Mutations in a minibinder against a bacterial response regulator

A tyrosine on one of the target's helices is the most distinctive residue of this binding site, offering both an aromatic ring and a hydroxyl group amid charged and nonpolar neighbors. The target is a bacterial two-component system response regulatory protein, or possibly one domain of it, and the binder is a 73-residue minibinder. All structures and binding outcomes described here come from computation, and none has been measured.

Target sequence: MKILFIEDHPLKQAQINKFVVENFSDCQIESKNSYISGLKELIKNHSNYDVLLLDISMPNYDISSEDSGGDWMPLAGKNILKEMYLRDIPTKAIVVTMHGSFDDGTKITELDSELKKEFSDNYIGYVFYSQLNEDWKDKICQLLKTFEK

Starting binder sequence: SRAYEEALRISRSAYDRLVAIGERNGDQAAILGYSDVQAVIKKTIEQNPDNPEIARRAAEEMLQFAERVEAAQ

Predicted complex (target, then binder):
């Protein structure tokens, strides 16, 4: 199973990477840390991946010591799903979010309903991640098991 | 239908031309706007599979939009 993980939060990314690799044999995870780098990887190489793990909010460009990452994109993950739709990219997507609401006031349950309606060919559902519990571990395993080879 | 498939092909080609302009100009905000327009066009075509006139008009609108953007370069 090969996973593309588009996520900018280093601790969240590291914890999810570790858990998934430890619980799925022969799993490979490629990580991208921004909207542009994640989208470019999908456009070029989507056929290499079985599933996409996707945060909703992220910076436009990769952040480095010499680059601030450009504008913050509160709905970057939705824009990635829109680009996948427009380009007929068939990759299945699971949202992994730390937030119950977003900067535009949207609740995760409202966004989930919208994404299921608008992007039904790609969007599977979401996992709520928190450092305060381990509920996300069972949920991510449940959703990823359908892609295990 | 041939009209349906041709409309999707024309609108996608126009969208790809717009994305190329936005990339050349380094203008990601413009690209997001082009994506919003094409999403409406594509949904219009897909929601009316048995109406070739709606499909033709939607594809033509997208093509004309791309031509206006190109002319302003």
């Amino acid at each position: 199973m090969k996973i593309l993980f588009i996520e900018d939060h280093p601790l969240k990314q590291a914890q999810i990477n570790k858990f998934v690799v430890e619980n799925f044999s022969d799993c490979q995870i490629e990580s991208k840390n921004s909207y542009i780098s994640g989208l470019k990887e999908l456009i070029k190489n989507h056929s290499n991946y079985d599933v996409l793990l996707l945060d909703i909010s992220m910076p436009n460009y990769d952040i480095s010591s010499e680059d601030s990452g450009g504008d913050w994109m509160p709905l970057a993950g939705k824009n990635i799903l829109k680009e996948m739709y427009l380009r007929d990219i068939p990759t299945k997507a699971i949202v992994v979010t730390m937030h119950g609401s977003f900067d535009d006031g949207t609740k995760i349950t409202e966004l989930d309903s919208e994404l299921k309606k608008e992007f039904s060919d790609n969007y599977i559902g979401y996992v709520f991640y928190s450092q305060l519990n381990e509920d996300w571990k069972d949920k991510i395993c449940q959703l990823l098991k359908t892609f295990e080879k | 239908s041939r009209a349906y498939e041709e409309a999707l092909r024309i609108s996608r080609s126009a969208y790809d031309r717009l994305v190329a302009i936005g990339e050349r100009n380094g203008d990601q905000a413009a690209i997001l706007g082009y994506s919003d327009v094409q999403a409406v066009i594509k949904k219009t075509i897909e929601q009316n599979p048995d109406n070739p006139e709606i499909a033709r008009r939607a594809a033509e609108e997208m093509l004309q939009f791309a031509e206006r953007v190109e002319a302003a370069q």

The tyrosine is target Tyr85, which shares a helical stretch with Asn79, Lys82, Glu83, Leu86 and Arg87, followed by Asp88 in a loop. In the starting model, the binder's first helix contributes Arg12 and Tyr15. Its second helix runs along the site from Leu32 to Glu46, with Ser35 hydrogen-bonded to target Glu83, Asp36 paired with target Lys82, and Gln38 against target Leu86. Binder Lys42, Lys43 and Glu46 gather around Tyr85. Each variant carries one mutation in the binder and is compared with the reference, meaning the best design up to that point, beginning with the starting sequence.

Y15R replaces a tyrosine on the binder's first helix that hydrogen-bonds to target Glu83 and rests against target Leu86. The variant underperforms in silico by a wide margin. The model cannot place it on the target with confidence, so there are no new contacts to interpret. Arginine could in principle pair with Glu83, but a flexible, charged chain is probably a poor substitute for a ring that covers a leucine while holding a hydroxyl in position.

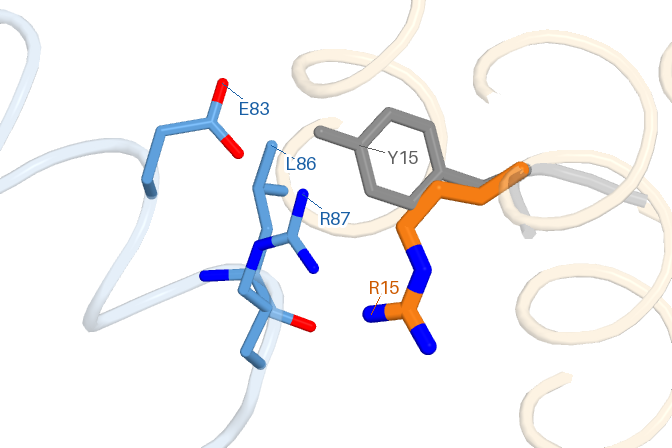
Y15R, laid onto the earlier design's pose near target Glu83, Leu86 and Arg87, with the old side chain in gray, the new one in orange and target residues in blue. The close-ups each come from a single predicted structure, whose polar contacts are dashed; the discussion ignores those that don't recur across predictions.

K43S shortens a lysine on the second helix that lies against target Tyr85. This mutation is expected to hurt considerably, and no reliable binding pose emerges. Serine lacks both the positive charge and the long hydrocarbon stem of lysine, so a plausible explanation is that it leaves the tyrosine ring uncovered.

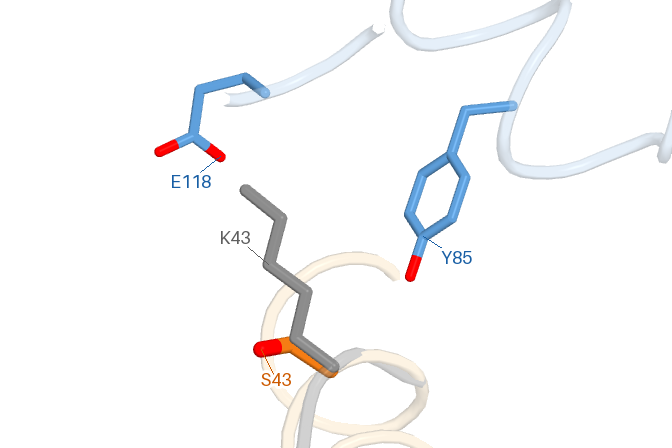
K43S, overlaid on the earlier design's pose, with target Tyr85 and Glu118.

K43R exchanges the same lysine, with its contact to Tyr85, for arginine. The change is computed to be favorable, and the variant becomes the reference. Arg43 stays against Tyr85 and also reaches target Glu118, forming a salt bridge with its side chain and a hydrogen bond with its backbone. The longer reach and multiple hydrogen-bond donors of arginine likely let it engage this acidic residue without giving up the ring.

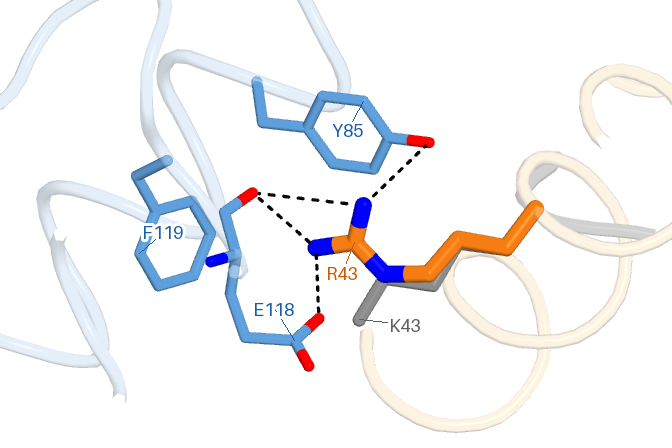
K43R with target Tyr85, Glu118 and Phe119.

A39F puts an aromatic ring on the second helix in place of an alanine that, in the current reference, only grazes target Leu86. The variant is far superior by the score and takes over as the reference, retaining Arg43. Phe39 nestles among target Lys82, Tyr85 and Phe119, and farther along the helix binder Leu32 gains a contact with target Tyr35. The aromatic rings of Tyr85 and Phe119 and the stem of Lys82 appear to form a nonpolar recess that alanine is too small to fill.

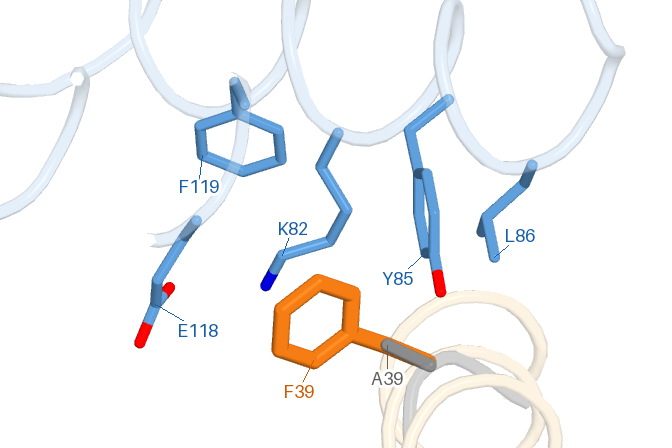
A39F with target Lys82, Tyr85, Leu86, Glu118 and Phe119.

F39E substitutes glutamate for the phenylalanine seated among target Lys82, Tyr85 and Phe119. The result is computed to be strongly unfavorable, and the placement of the binder becomes uncertain. Although Lys82 offers an opposite charge, a carboxylate here would probably have to shed water beside aromatic rings and near the acidic target Glu118.

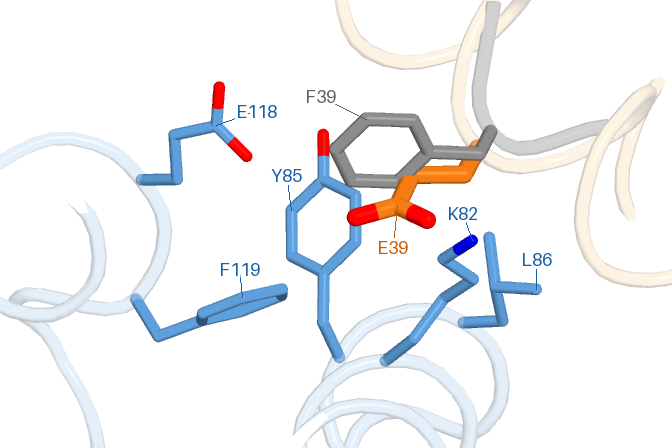
F39E, superimposed on the earlier design's pose, with target Lys82, Tyr85, Leu86, Glu118 and Phe119.

F39M places a flexible nonpolar side chain at the same position, again removing the ring that meets Lys82, Tyr85 and Phe119. It underperforms the reference in silico, though less severely than glutamate. Met39 touches all of those target residues and Leu86 as well, while binder Leu32 loses its contact with target Tyr35. Reaching the same neighbors is evidently not enough, and a rigid, flat ring may fit the aromatic surroundings better. Phe39 stays.

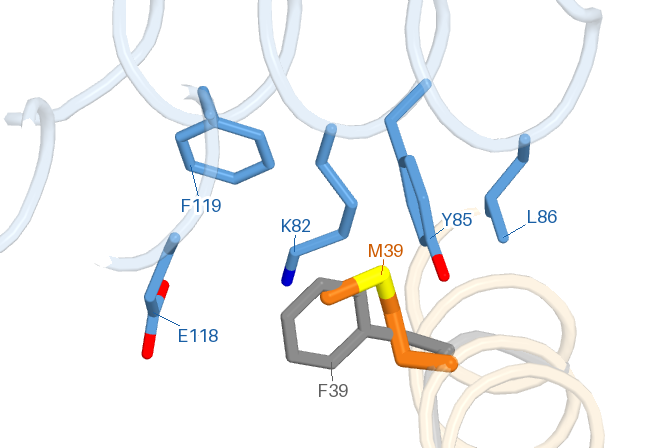
F39M with target Lys82, Tyr85, Leu86, Glu118 and Phe119.

Q28M alters a glutamine near the beginning of the second helix, where it leans on target Ile36. The variant is inferior by the score and is set aside. Met28 touches the same isoleucine and finds no additional partner. The contacts do not explain the decline, but they show that a more hydrophobic side chain beside a hydrophobic target residue is no guarantee of a gain.

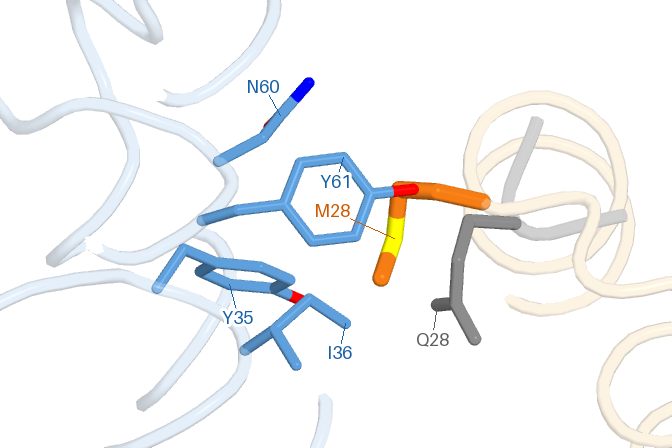
Q28M with target Tyr35, Ile36, Asn60 and Tyr61.

R24E reverses the charge of an arginine on the first helix that has no persistent contact with the target. The mutation is computed to be roughly neutral, and the reference keeps Arg24. Glu24 likewise stays clear of the target, which suggests that charge matters little this far from the interface.

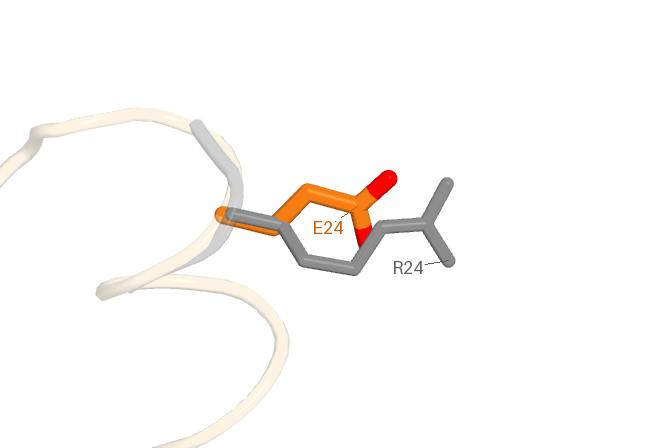
R24E, with no target residue close enough to be drawn.

R12E makes the same charge reversal at another arginine on the first helix, one that lies along target Arg87 and forms a salt bridge with target Asp88. It is expected to hurt substantially. Glu12 sits close to the like charge of Asp88, and binder Arg43 no longer rests against target Glu118. Turning an attraction into a repulsion is the likely cause, and the contrast with R24E indicates that the effect depends on local partners more than on the binder's net charge.

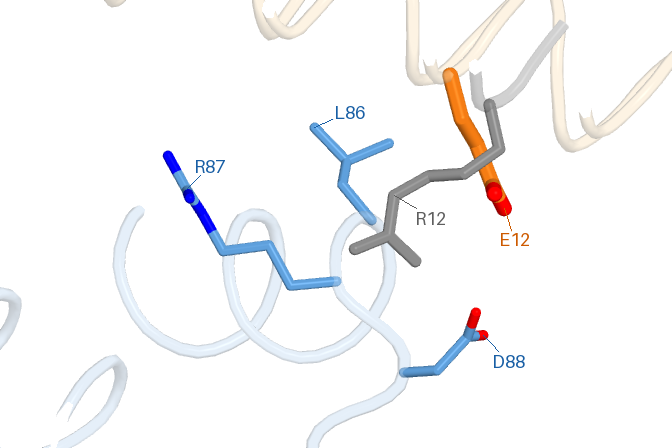
R12E with target Leu86, Arg87 and Asp88.

L32F enlarges a leucine on the second helix that contacts target Tyr35. The change is computed to be unfavorable and is not kept. Phe32 maintains the Tyr35 contact and adds one with target Met73, so the contacts alone do not account for the result. The ring may simply suit the shape of this space less well than a branched aliphatic side chain.

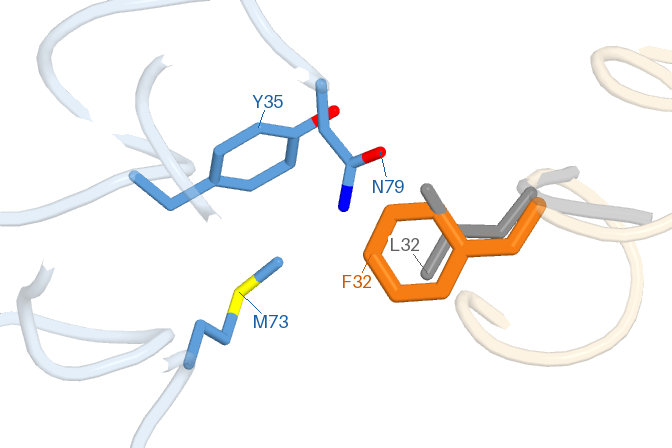
L32F with target Tyr35, Met73 and Asn79.

V19L lengthens a valine on the first helix that just brushes target Arg87. By the score, the variant is about level with the reference, which therefore retains Val19. Leu19 makes fuller contact with Arg87, and binder Phe39 picks up target Leu86. These additions bring no clear predicted benefit, perhaps because touching a flexible, charged side chain buries little nonpolar surface.

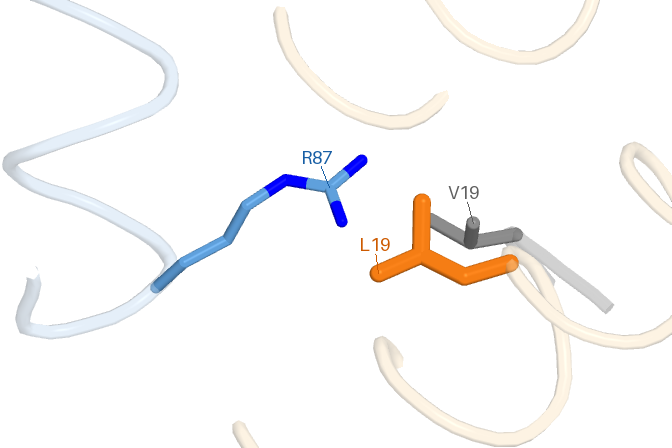
V19L with target Arg87.

Q28L introduces leucine in place of the glutamine that leans on target Ile36. The variant outperforms the reference in silico and replaces it, so Leu28 is carried forward with Phe39 and Arg43. The leucine keeps the Ile36 contact and extends to target Tyr35 and the loop residue Asn60. Since methionine is also nonpolar yet fares worse than glutamine, the advantage probably comes from the branched shape of leucine fitting this patch.

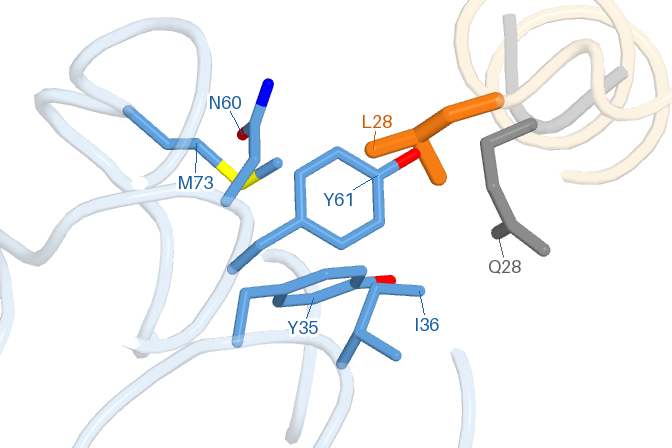
Q28L with target Tyr35, Ile36, Asn60, Tyr61 and Met73.

Y15I converts the tyrosine that bonds to target Glu83 and covers target Leu86 into a purely aliphatic residue. This variant is markedly inferior by the score. Ile15 still meets Leu86 but cannot hydrogen-bond to Glu83. Elsewhere, binder Arg43 loses the hydrogen bonds that it makes in the current reference to target Tyr85 and the Glu118 backbone. Taken with Y15R, this suggests that position 15 needs the combination of ring and hydroxyl, which neither a charged nor a nonpolar replacement reproduces.

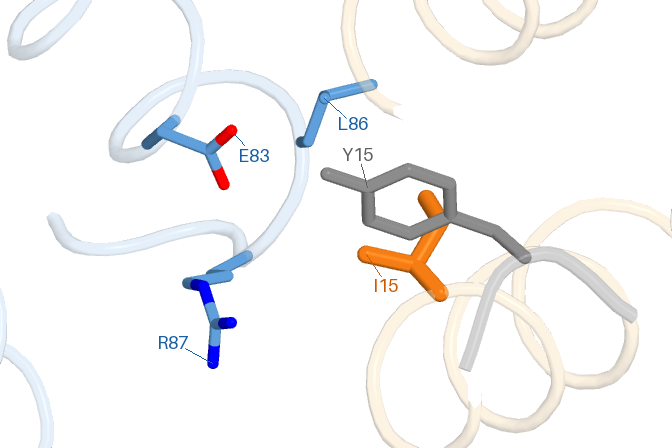
Y15I with target Glu83, Leu86 and Arg87.

R12W swaps the arginine that flanks target Arg87 and pairs with target Asp88 for a large, uncharged aromatic residue. It is computed to be highly unfavorable. Trp12 lies against target Leu86 and Arg87, and binder Leu32 gains a contact with target Met73, but the salt bridge is gone, as is the hydrogen bond from binder Arg43 to target Tyr85. Both substitutions at position 12 remove the positive partner of Asp88, and added nonpolar contact does not seem to compensate.

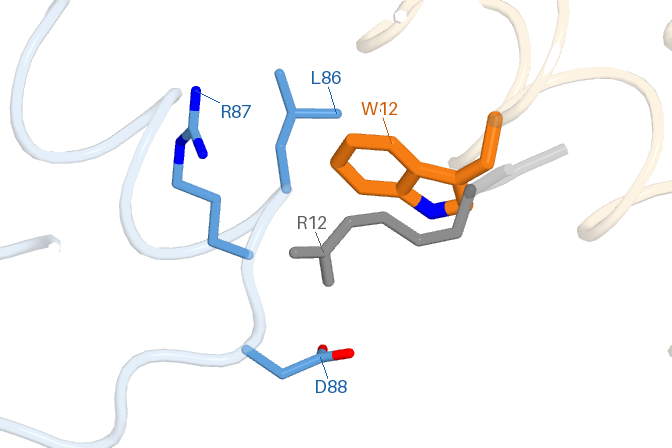
R12W with target Leu86, Arg87 and Asp88.

K42Y replaces a lysine on the second helix that lies against target Tyr85, hydrogen-bonds to its backbone and forms a salt bridge with target Asp88. The mutation is expected to hurt a great deal. Tyr42 preserves only the nonpolar contact with Tyr85. That target residue also loses its hydrogen bond with binder Arg43 and its packing against binder Glu46. The lysine's charged tip probably anchors this end of the helix and helps keep its neighbors in place.

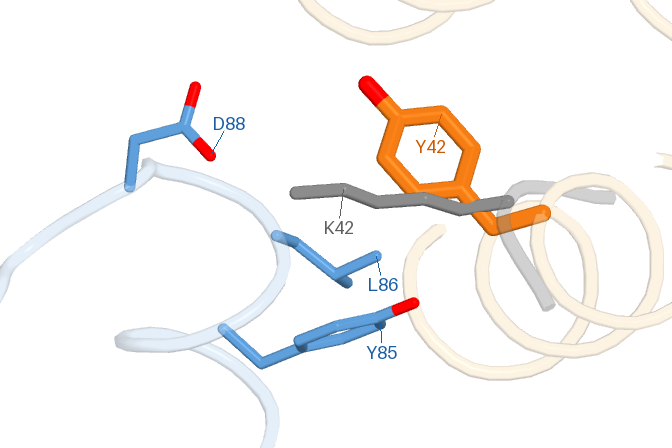
K42Y with target Tyr85, Leu86 and Asp88.

K42F puts a ring without a hydroxyl in place of the same lysine, the partner of target Tyr85 and Asp88. The variant falls far short in silico, and the model settles on no trustworthy arrangement of the complex. Phenylalanine can supply neither the backbone hydrogen bond nor the salt bridge. As with tyrosine, the likely problem is the missing charged amine, possibly compounded by the bulk of the ring.

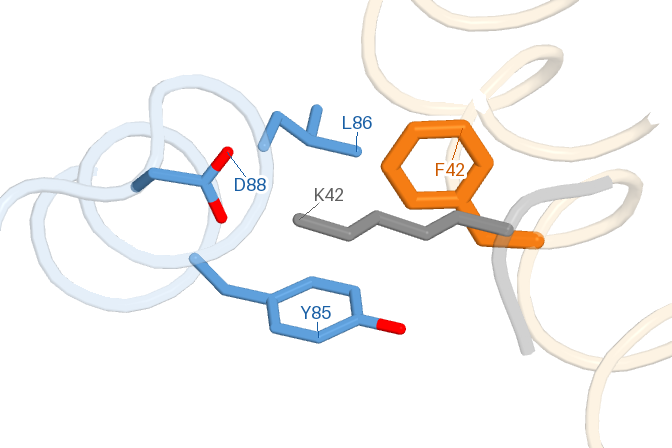
K42F, placed on the earlier design's pose, with target Tyr85, Leu86 and Asp88.

F39D introduces a short acidic side chain where phenylalanine now contacts target Lys82, Tyr85, Glu118 and Phe119. It is inferior by the score, and the reference is unchanged. Asp39 touches only Lys82, and binder Arg43 loses its hydrogen bond to Tyr85. The loss of aromatic packing is a likely cause, in line with the other substitutions at this position. The decline is milder than for F39E, a difference the contacts do not explain, and the two are judged against different references.

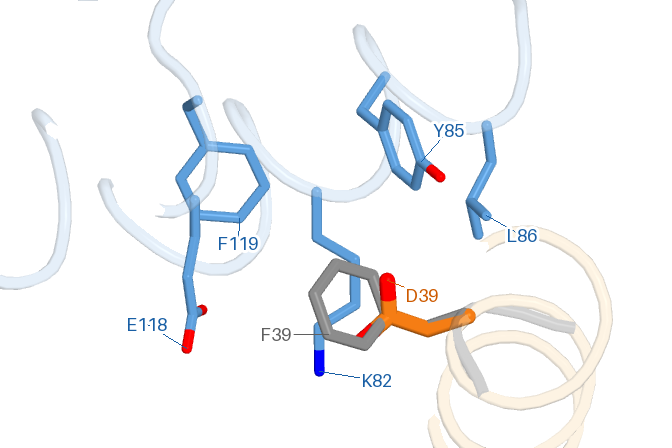
F39D with target Lys82, Tyr85, Leu86, Glu118 and Phe119.

The best design overall combines K43R, A39F and Q28L, all on the second helix. It is far superior to the starting design by the score, and its interface is predicted with confidence.

Final binder sequence: SRAYEEALRISRSAYDRLVAIGERNGDLAAILGYSDVQFVIKRTIEQNPDNPEIARRAAEEMLQFAERVEAAQ

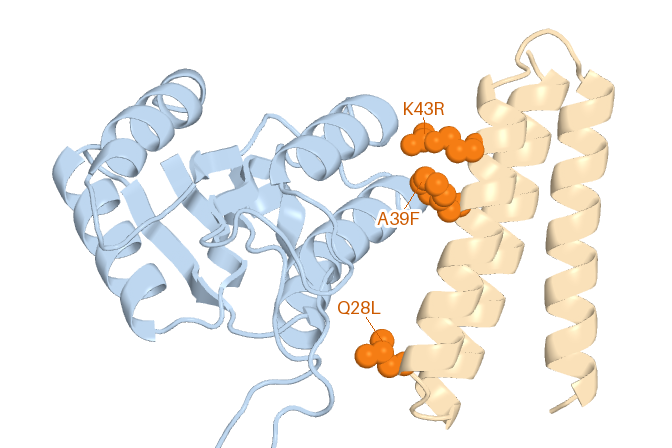
The whole final complex, with the target in pale blue, the binder in pale orange and the side chains that differ from the start as orange spheres.

The predictions favor a binder that surrounds target Tyr85 with complementary side chains. Binder position 39 is best served by phenylalanine, filling the space among target Lys82, Tyr85 and Phe119, and position 43 by arginine, spanning Tyr85 and Glu118. Target Asp88 calls for positive partners, supplied by binder Arg12 and Lys42, with the lysine also bonding to the Tyr85 backbone. Position 15 favors tyrosine, which serves target Glu83 and Leu86 together. Near target Tyr35 and Ile36, leucine is the preferred residue among those tried at binder positions 28 and 32. Binder Ser35, Asp36, Gln38 and Glu46 keep their contacts in the final model, but no variant tests their importance.

The predictions disfavor acidic residues at binder positions 12 and 39, aromatic rings in place of the charges at 12 and 42, arginine or isoleucine at 15, and a short side chain at 43. Methionine at 28 or 39 and phenylalanine at 32 are also expected to hurt, while the changes tried at 19 and 24 make little difference. Additional contact is computed to help where the side chain appears to match the shape and chemistry of the site and the existing salt bridges and hydrogen bonds are preserved.